Substitutions in a minibinder against a Rhodanobacteraceae integrase

Target, the integrase from Rhodanobacteraceae (possibly a single domain): MTLRKPHSGKYLRPASEIALQSEQRLHKSLVRIGNDAAHYLRCFRTAHGRQLALNRVNAGIYVWTEAVWEHAPNRFQTMRKKRYTEHQPRIATLEANAARLYKGNPADYWCFPTLGDLDAFTDWYKAL

Starting minibinder: MSEKEEFKEWLKEEVLKNFGSLKNDAGKAKVAEKELKSEDFEDFVEMMFEGYQSWLKEDERLKR

In silico complex, binder last:
Amino acid sequence: MTLRKPHSGKYLRPASEIALQSEQRLHKSLVRIGNDAAHYLRCFRTAHGRQLALNRVNAGIYVWTEAVWEHAPNRFQTMRKKRYTEHQPRIATLEANAARLYKGNPADYWCFPTLGDLDAFTDWYKAL
Amino acid sequence: MSEKEEFKEWLKEEVLKNFGSLKNDAGKAKVAEKELKSEDFEDFVEMMFEGYQSWLKEDERLKR
């Protein structure tokens, strides 16, 4: 008998304050899409139809977006973590919840250092 | 088993919850095999594990 906590309890700790605030800010400024079946992912779209997906299993601000790197203001240049080409693998959960971020489309993965950076990015992104 | 491999096993279960509405075992097995053996899943593990590590650092900081 060696289990002290359920395995799911180890990884289902309450999200950090910044992760919770990120979700709340996105919910206020974007349209929620997809479903809540996966607790690790929350998806949104802009009024113009561009999609964004929040990674909830973190103590930081990590999001997938449509491929906008070349058009993004220079202040965000150091915040990109990965650029996906349309052929590069990514999780099939995106297909069901934010299809414009799935294979067949290029996409970007970002880490924003602060909530202010997230807000600034979101304001720019939703104007596209 | 490394911490990353333990996390990956947990994440497999979370991914399967997205397909938990399938009504038969064969359907679940087929979807699970496709998802869990693909390069798509390996990329997802990398992205999610980075976030998890950040969460552990924050959790330890808050214990002070």

All structures and binding outcomes here are computational predictions, and none has been measured.

1. The starting design is the first incumbent, or best design so far, and its position on the target is too uncertain to assign contacts. What happens with E14Q in binder helix 1 and F44L and Y52M in helix 3? Result: The variant ranks lower. It removes a charge and two aromatic rings, but with its placement also uncertain, no contact explains the drop.

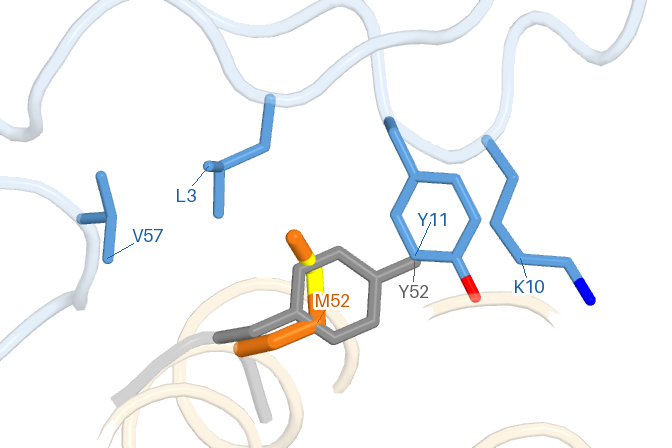
Y52M near target Lys10 and Tyr11, with the old side chain gray, the new one orange and target residues blue. The close-ups each come from a single predicted structure, whose polar contacts are dashed; the text goes by what most predictions agree on, which may be fewer bonds.

2. Binder Ser54 and Trp55, in helix 3, have no established partners. How do S54M and W55Q compare with the incumbent? Result: The ranking is about level. Trading a hydroxyl for a longer nonpolar chain, and an indole for an amide, leaves the binder without a reliable position.

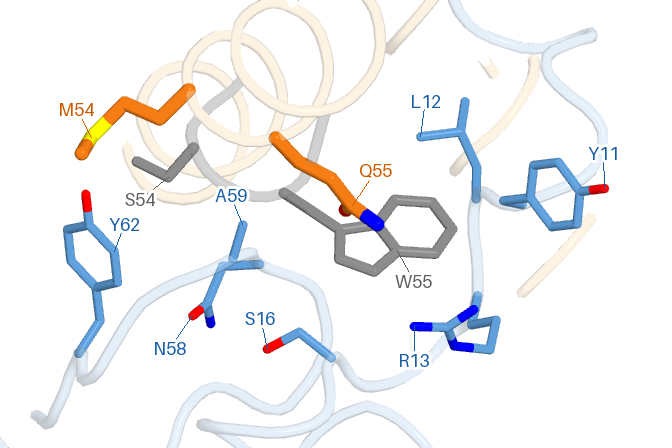
W55Q and S54M near target Arg13, Ser16, Asn58 and Ala59.

3. F7W enlarges a ring in helix 1, while E39Y and D40N remove two acids from helix 3, all at sites without known contacts. How does this step fare? Result: It is inferior by the score. No dependable interface emerges to show why.

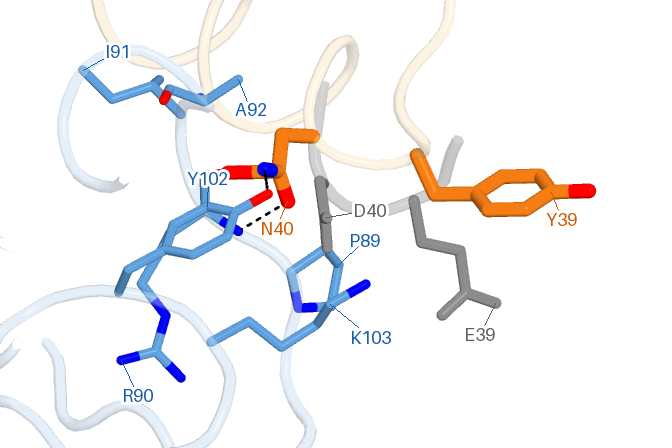
D40N and E39Y near target Pro89, Arg90, Tyr102 and Lys103.

4. What follows from E35M in helix 2 with F41Y and D59W in helix 3, where the old residues again have no assignable partners? Result: The substitutions are predicted to destabilize the complex. Two acids become hydrophobic and a ring gains a hydroxyl, but the uncertain model cannot say which matters.

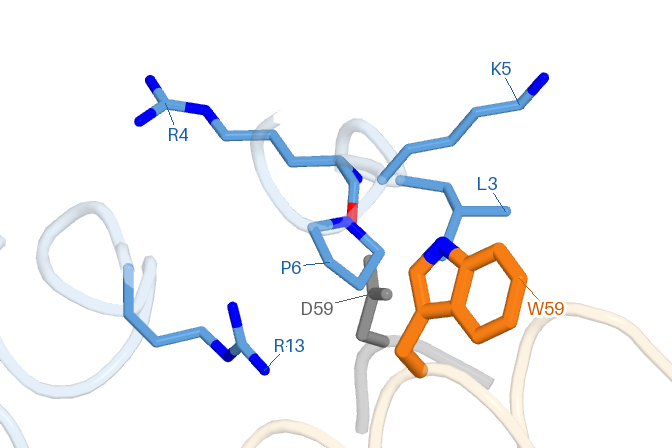
D59W near target Arg4, Pro6 and Arg13.

5. W10K puts a charge in helix 1, D43E lengthens an acid in helix 3, and F44A removes the neighboring ring. With the old contacts unknown, where does this variant rank? Result: It roughly ties the incumbent. Neither design docks convincingly, so the tie says little about the value of the lost rings.

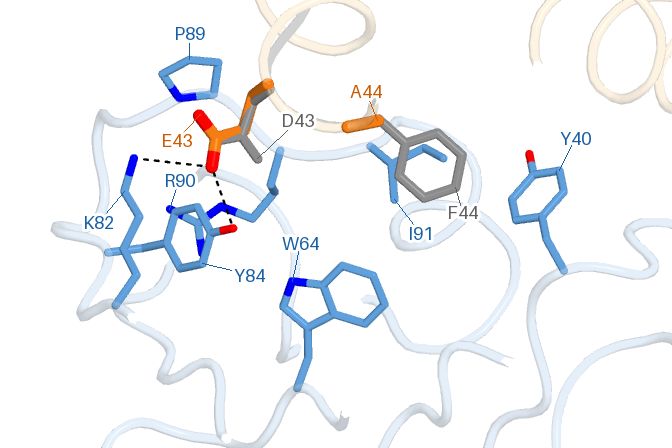
D43E and F44A near target Tyr40, Pro89, Arg90 and Ile91.

6. E39M, D43Y, F44M and G51L make helix 3 more hydrophobic overall, at positions with no defined contacts. What is their effect? Result: The design ranks lower. The added nonpolar surface yields no trustworthy placement, and the cause remains unclear.

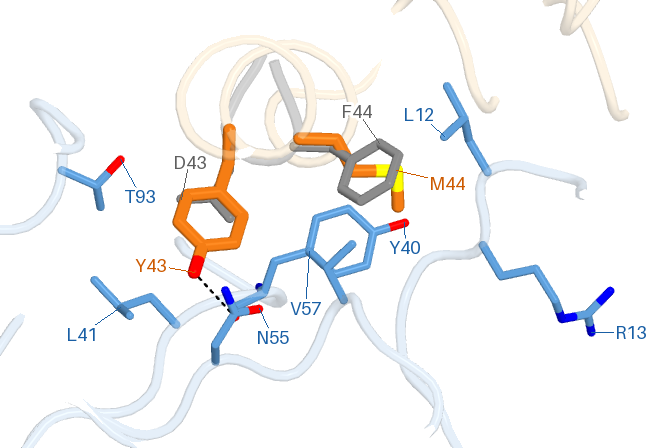
D43Y and F44M, with the old binder laid onto the new pose, near target Tyr40, Leu41 and Val57.

7. F44S and W55Q replace two helix 3 aromatics, still without known partners, with polar residues. Does the ranking move? Result: It is essentially unchanged. The docking stays ambiguous, and the starting design remains the incumbent.

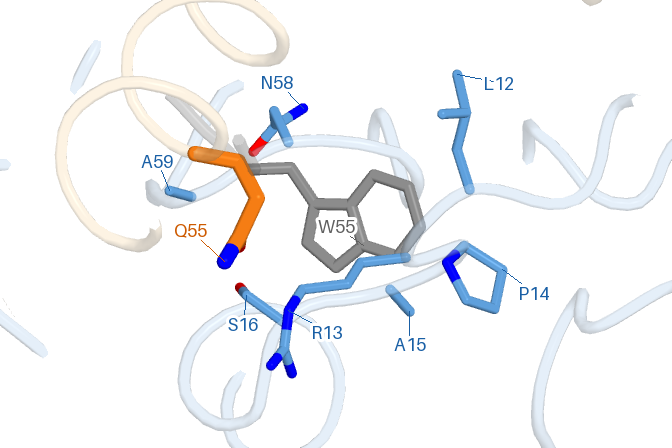
W55Q near target Arg13, Pro14, Ser16 and Ala59.

8. Binder Glu39 and Asp43 lie a turn apart on helix 3, with no assigned contacts. What do E39Q and D43A do? Result: The pair is superior by the score and is carried forward. The binder now has a defined position, with its Gln39 against target Pro89 and its Ala43 against target Arg90. Modest, neutral side chains may let the helix approach this loop closely. Losing the charges seems insufficient, since step 6 also removed both, using more hydrophobic or bulkier residues alongside other substitutions.

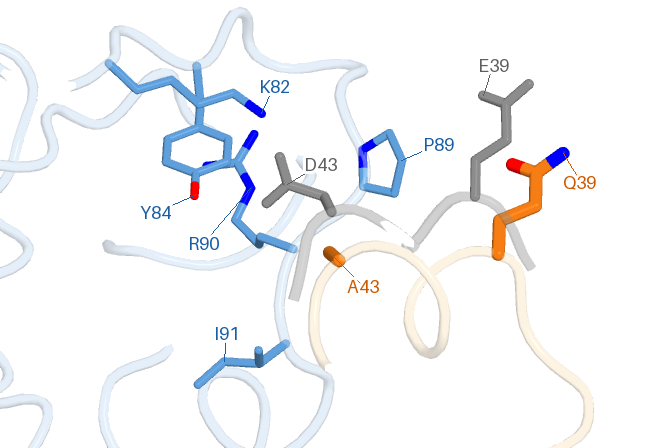
D43A and E39Q near target Pro89, Arg90 and Ile91.

9. In helix 3, binder Phe44 rests on target Tyr40 and Ile91, Glu50 grazes target Tyr62, Lys81 and Tyr109, and Tyr52 lies against target Lys10 and Tyr11. How do F44S, E50W and Y52W fare? Result: The variant ranks far lower and loses its defined position. Serine may leave a hydrophobic patch uncovered, or the tryptophans may crowd the interface. F44S was tolerated in step 7, but that background had no clear interface to lose.

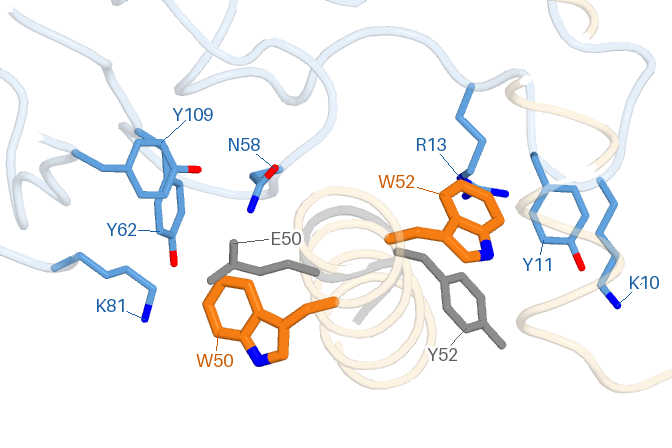
Y52W and E50W near target Lys10, Tyr11, Tyr62 and Tyr109.

10. Binder Phe7 contacts target Tyr11, Lys34 has no lasting partner, Gly51 skims target Val57 and Asn58, and Glu58 meets target Ala59. What is the effect of F7N, K34L, G51R and E58W? Result: They are predicted to destabilize the complex greatly, and the placement becomes unreliable. Arginine may not fit where glycine lets helix 3 approach the target, though losing the Phe7 ring could matter too.

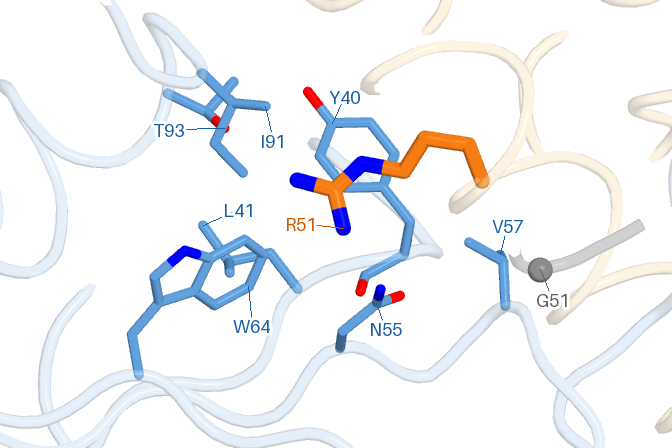
G51R, with the variant laid onto the earlier pose, near target Tyr40, Asn55 and Val57.

11. Binder Glu35 makes no regular contact, Phe44 sits on target Tyr40 and Ile91, and Glu50 brushes target Tyr62, Lys81 and Tyr109. How do E35K, F44Y and E50N compare? Result: The design is far inferior by the score, with no credible docking. A hydroxyl at 44 may suit the nonpolar patch poorly, but the charge reversal at 35 and the lost acid at 50 are also candidates.

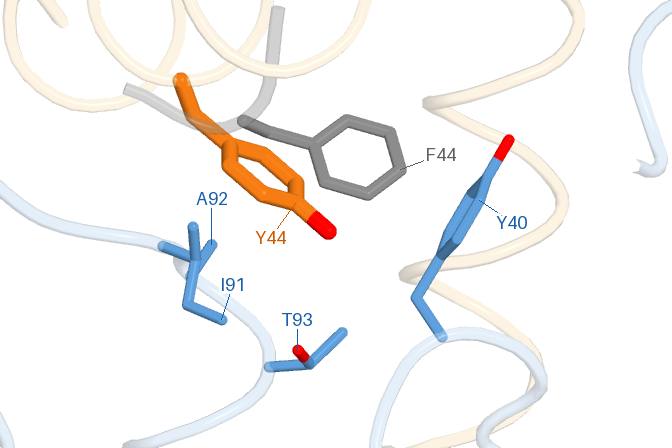
F44Y near target Tyr40, Ile91 and Thr93.

12. Binder Asn24 and Asp25, in helix 1, make no sustained contact with the target. What happens with N24S and D25E? Result: The variant ranks lower, and its position becomes uncertain. The contacts offer no explanation.

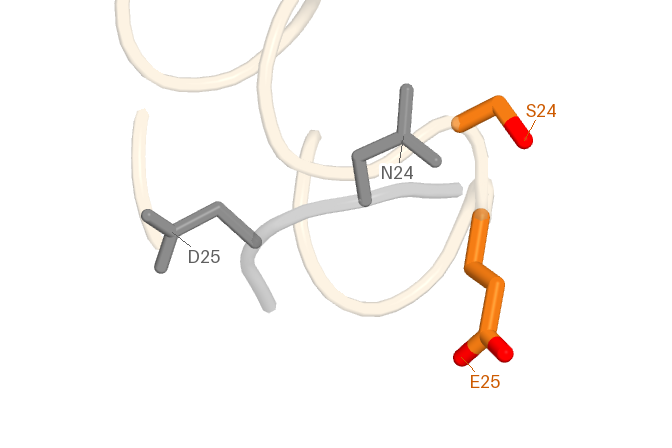
N24S and D25E, with the variant laid onto the earlier pose and no target residue close enough to draw.

13. N24S and D25E now come with M47F and K57E in helix 3. Binder Met47 touches target Tyr40, Asn55, Trp64 and Ile91, while the other sites have no persistent partners. Where does this combination rank? Result: It ranks higher and becomes the incumbent. Phe47 keeps the methionine's partners and adds target Leu41 and Val57, while Ser24, Glu25 and Glu57 stay disengaged. Binder Leu11 and Glu14 reach target Leu3, and Ala43 reaches target Pro89. Binder Asp40 loses target Tyr102 and its salt bridge to Lys103, and Phe44 leaves target Ile91. Comparison with step 12 points to M47F or K57E, most plausibly the ring filling a largely hydrophobic pocket.

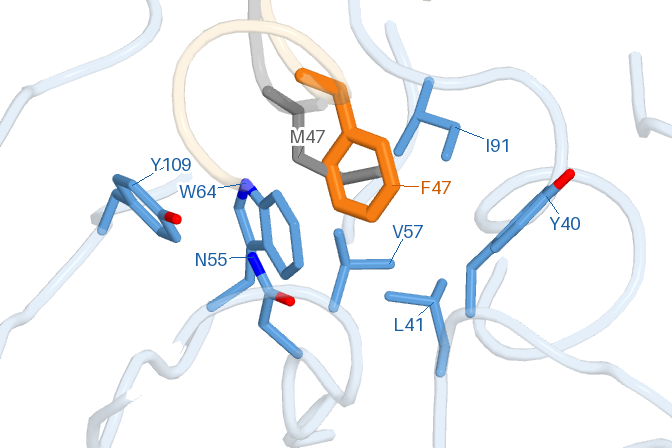
M47F among target Tyr40, Leu41, Asn55, Val57, Trp64 and Ile91.

14. Binder Glu35 now touches target Met1, while Val31 in a loop and Lys63 in helix 3 have no consistent partners. What do V31T, E35F and K63E do? Result: They are predicted to stabilize the complex and are kept. None of the new residues holds a target contact. Instead, binder Ser24 settles against target Thr93 with a hydrogen bond between backbones, and Glu25 meets target Tyr40. Binder Leu11, Val15 and Asn18 release target Leu3, Met1 and Thr2, respectively. The benefit appears indirect, perhaps from a reseating of helix 1.

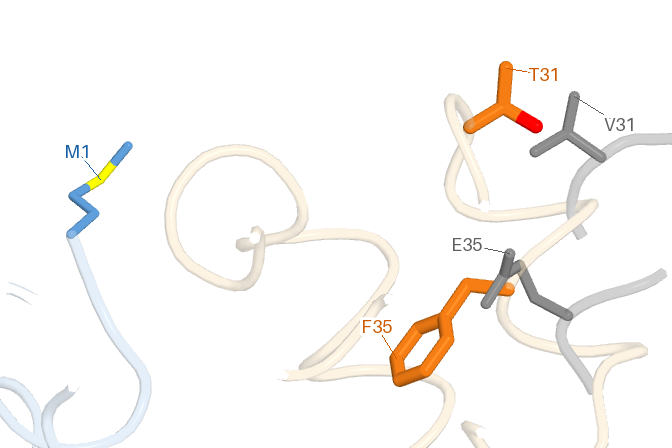
E35F and V31T, shown with target Met1.

15. Binder Glu14 grazes target Leu3, Phe44 covers target Leu3 and Tyr40, and Phe47 nestles among target Tyr40, Leu41, Asn55, Val57 and Ile91. How do E14I, F44L and F47D fare? Result: The variant ranks far lower, with no reliable placement. Burying a carboxylate in the pocket at 47 is the likeliest cost, although the substitutions are not tested separately.

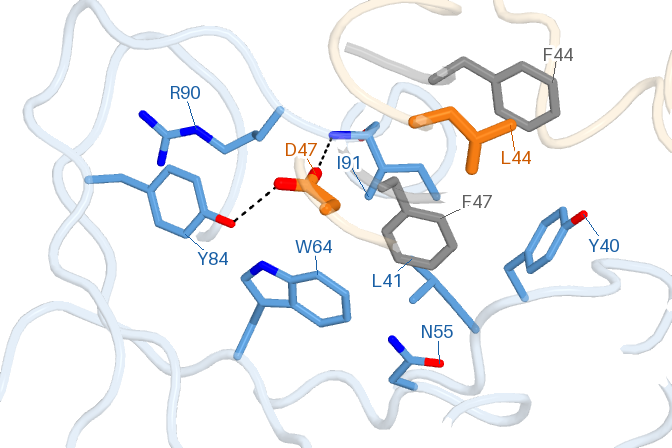
F47D and F44L near target Tyr40, Leu41, Trp64 and Ile91.

16. Binder Ser21 lightly contacts target Met1, Thr2 and His39, and Ser24 has its backbone bond to target Thr93. Ser54 lies against target Asn58 and Ala59, hydrogen bonding to the latter's backbone. What follows from S21T, S24T and S54A? Result: The design is far inferior by the score, and the binder shifts. Thr21 grazes target Tyr11, while Thr24 touches target Ala96 and hydrogen bonds to Thr93 without the backbone pairing. Ala54 only brushes target Asn58, Ala59 and Tyr62. Binder Asp40 gains a bond to target Tyr102 and Met48 reaches target Tyr11, but Trp10, Met48 and Gly51 lose target Leu12, Val57 and Asn58, respectively. The missing hydroxyl at 54 or the branching at 21 and 24 may disturb a close fit.

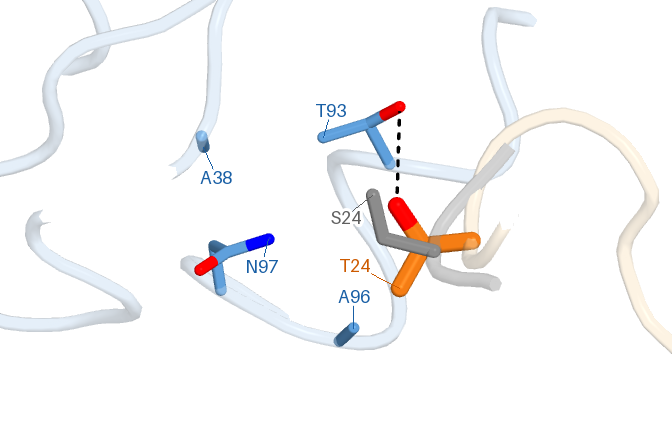
S24T near target Ala38, Thr93, Ala96 and Asn97.

The best design comes from step 14. It ranks far higher than the start, has a confidently modelled interface, and carries N24S, D25E, V31T, E35F, E39Q, D43A, M47F, K57E and K63E.

Final minibinder: MSEKEEFKEWLKEEVLKNFGSLKSEAGKAKTAEKFLKSQDFEAFVEFMFEGYQSWLEEDERLER

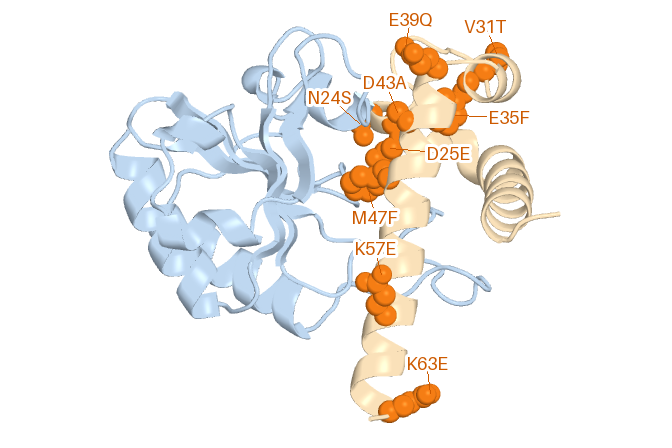
The final complex, with the target pale blue, the binder pale orange and side chains that differ from the start as orange spheres.

The predictions favor a hydrophobic center on binder helix 3: Phe47 in the pocket of target Tyr40, Leu41, Asn55, Val57 and Ile91, flanked by Phe44 and Met48. They also favor neutral Gln39 and small Ala43 beside target Pro89 and Arg90. Binder aromatics Phe7, Trp10 and Tyr52 gather around target Tyr11, and Trp55 lies against target Arg13, Ser16 and Ala59.

Polar contacts complete the modelled interface. Binder Ser24 and Glu25 hydrogen bond to target Thr93, Glu50 to target Asn58 and Tyr109, the Gly51 backbone to target Asn58, and Ser54 to the target's Ala59 backbone. Binder Asp59 forms a salt bridge with target Arg13.

Because substitutions always come in groups, individual preferences are inferences. With that caution, the predictions argue against charge at binder position 47, bulk at 43 or 51, replacing Phe44 or Glu50, and altering the serines at 21, 24 and 54 together.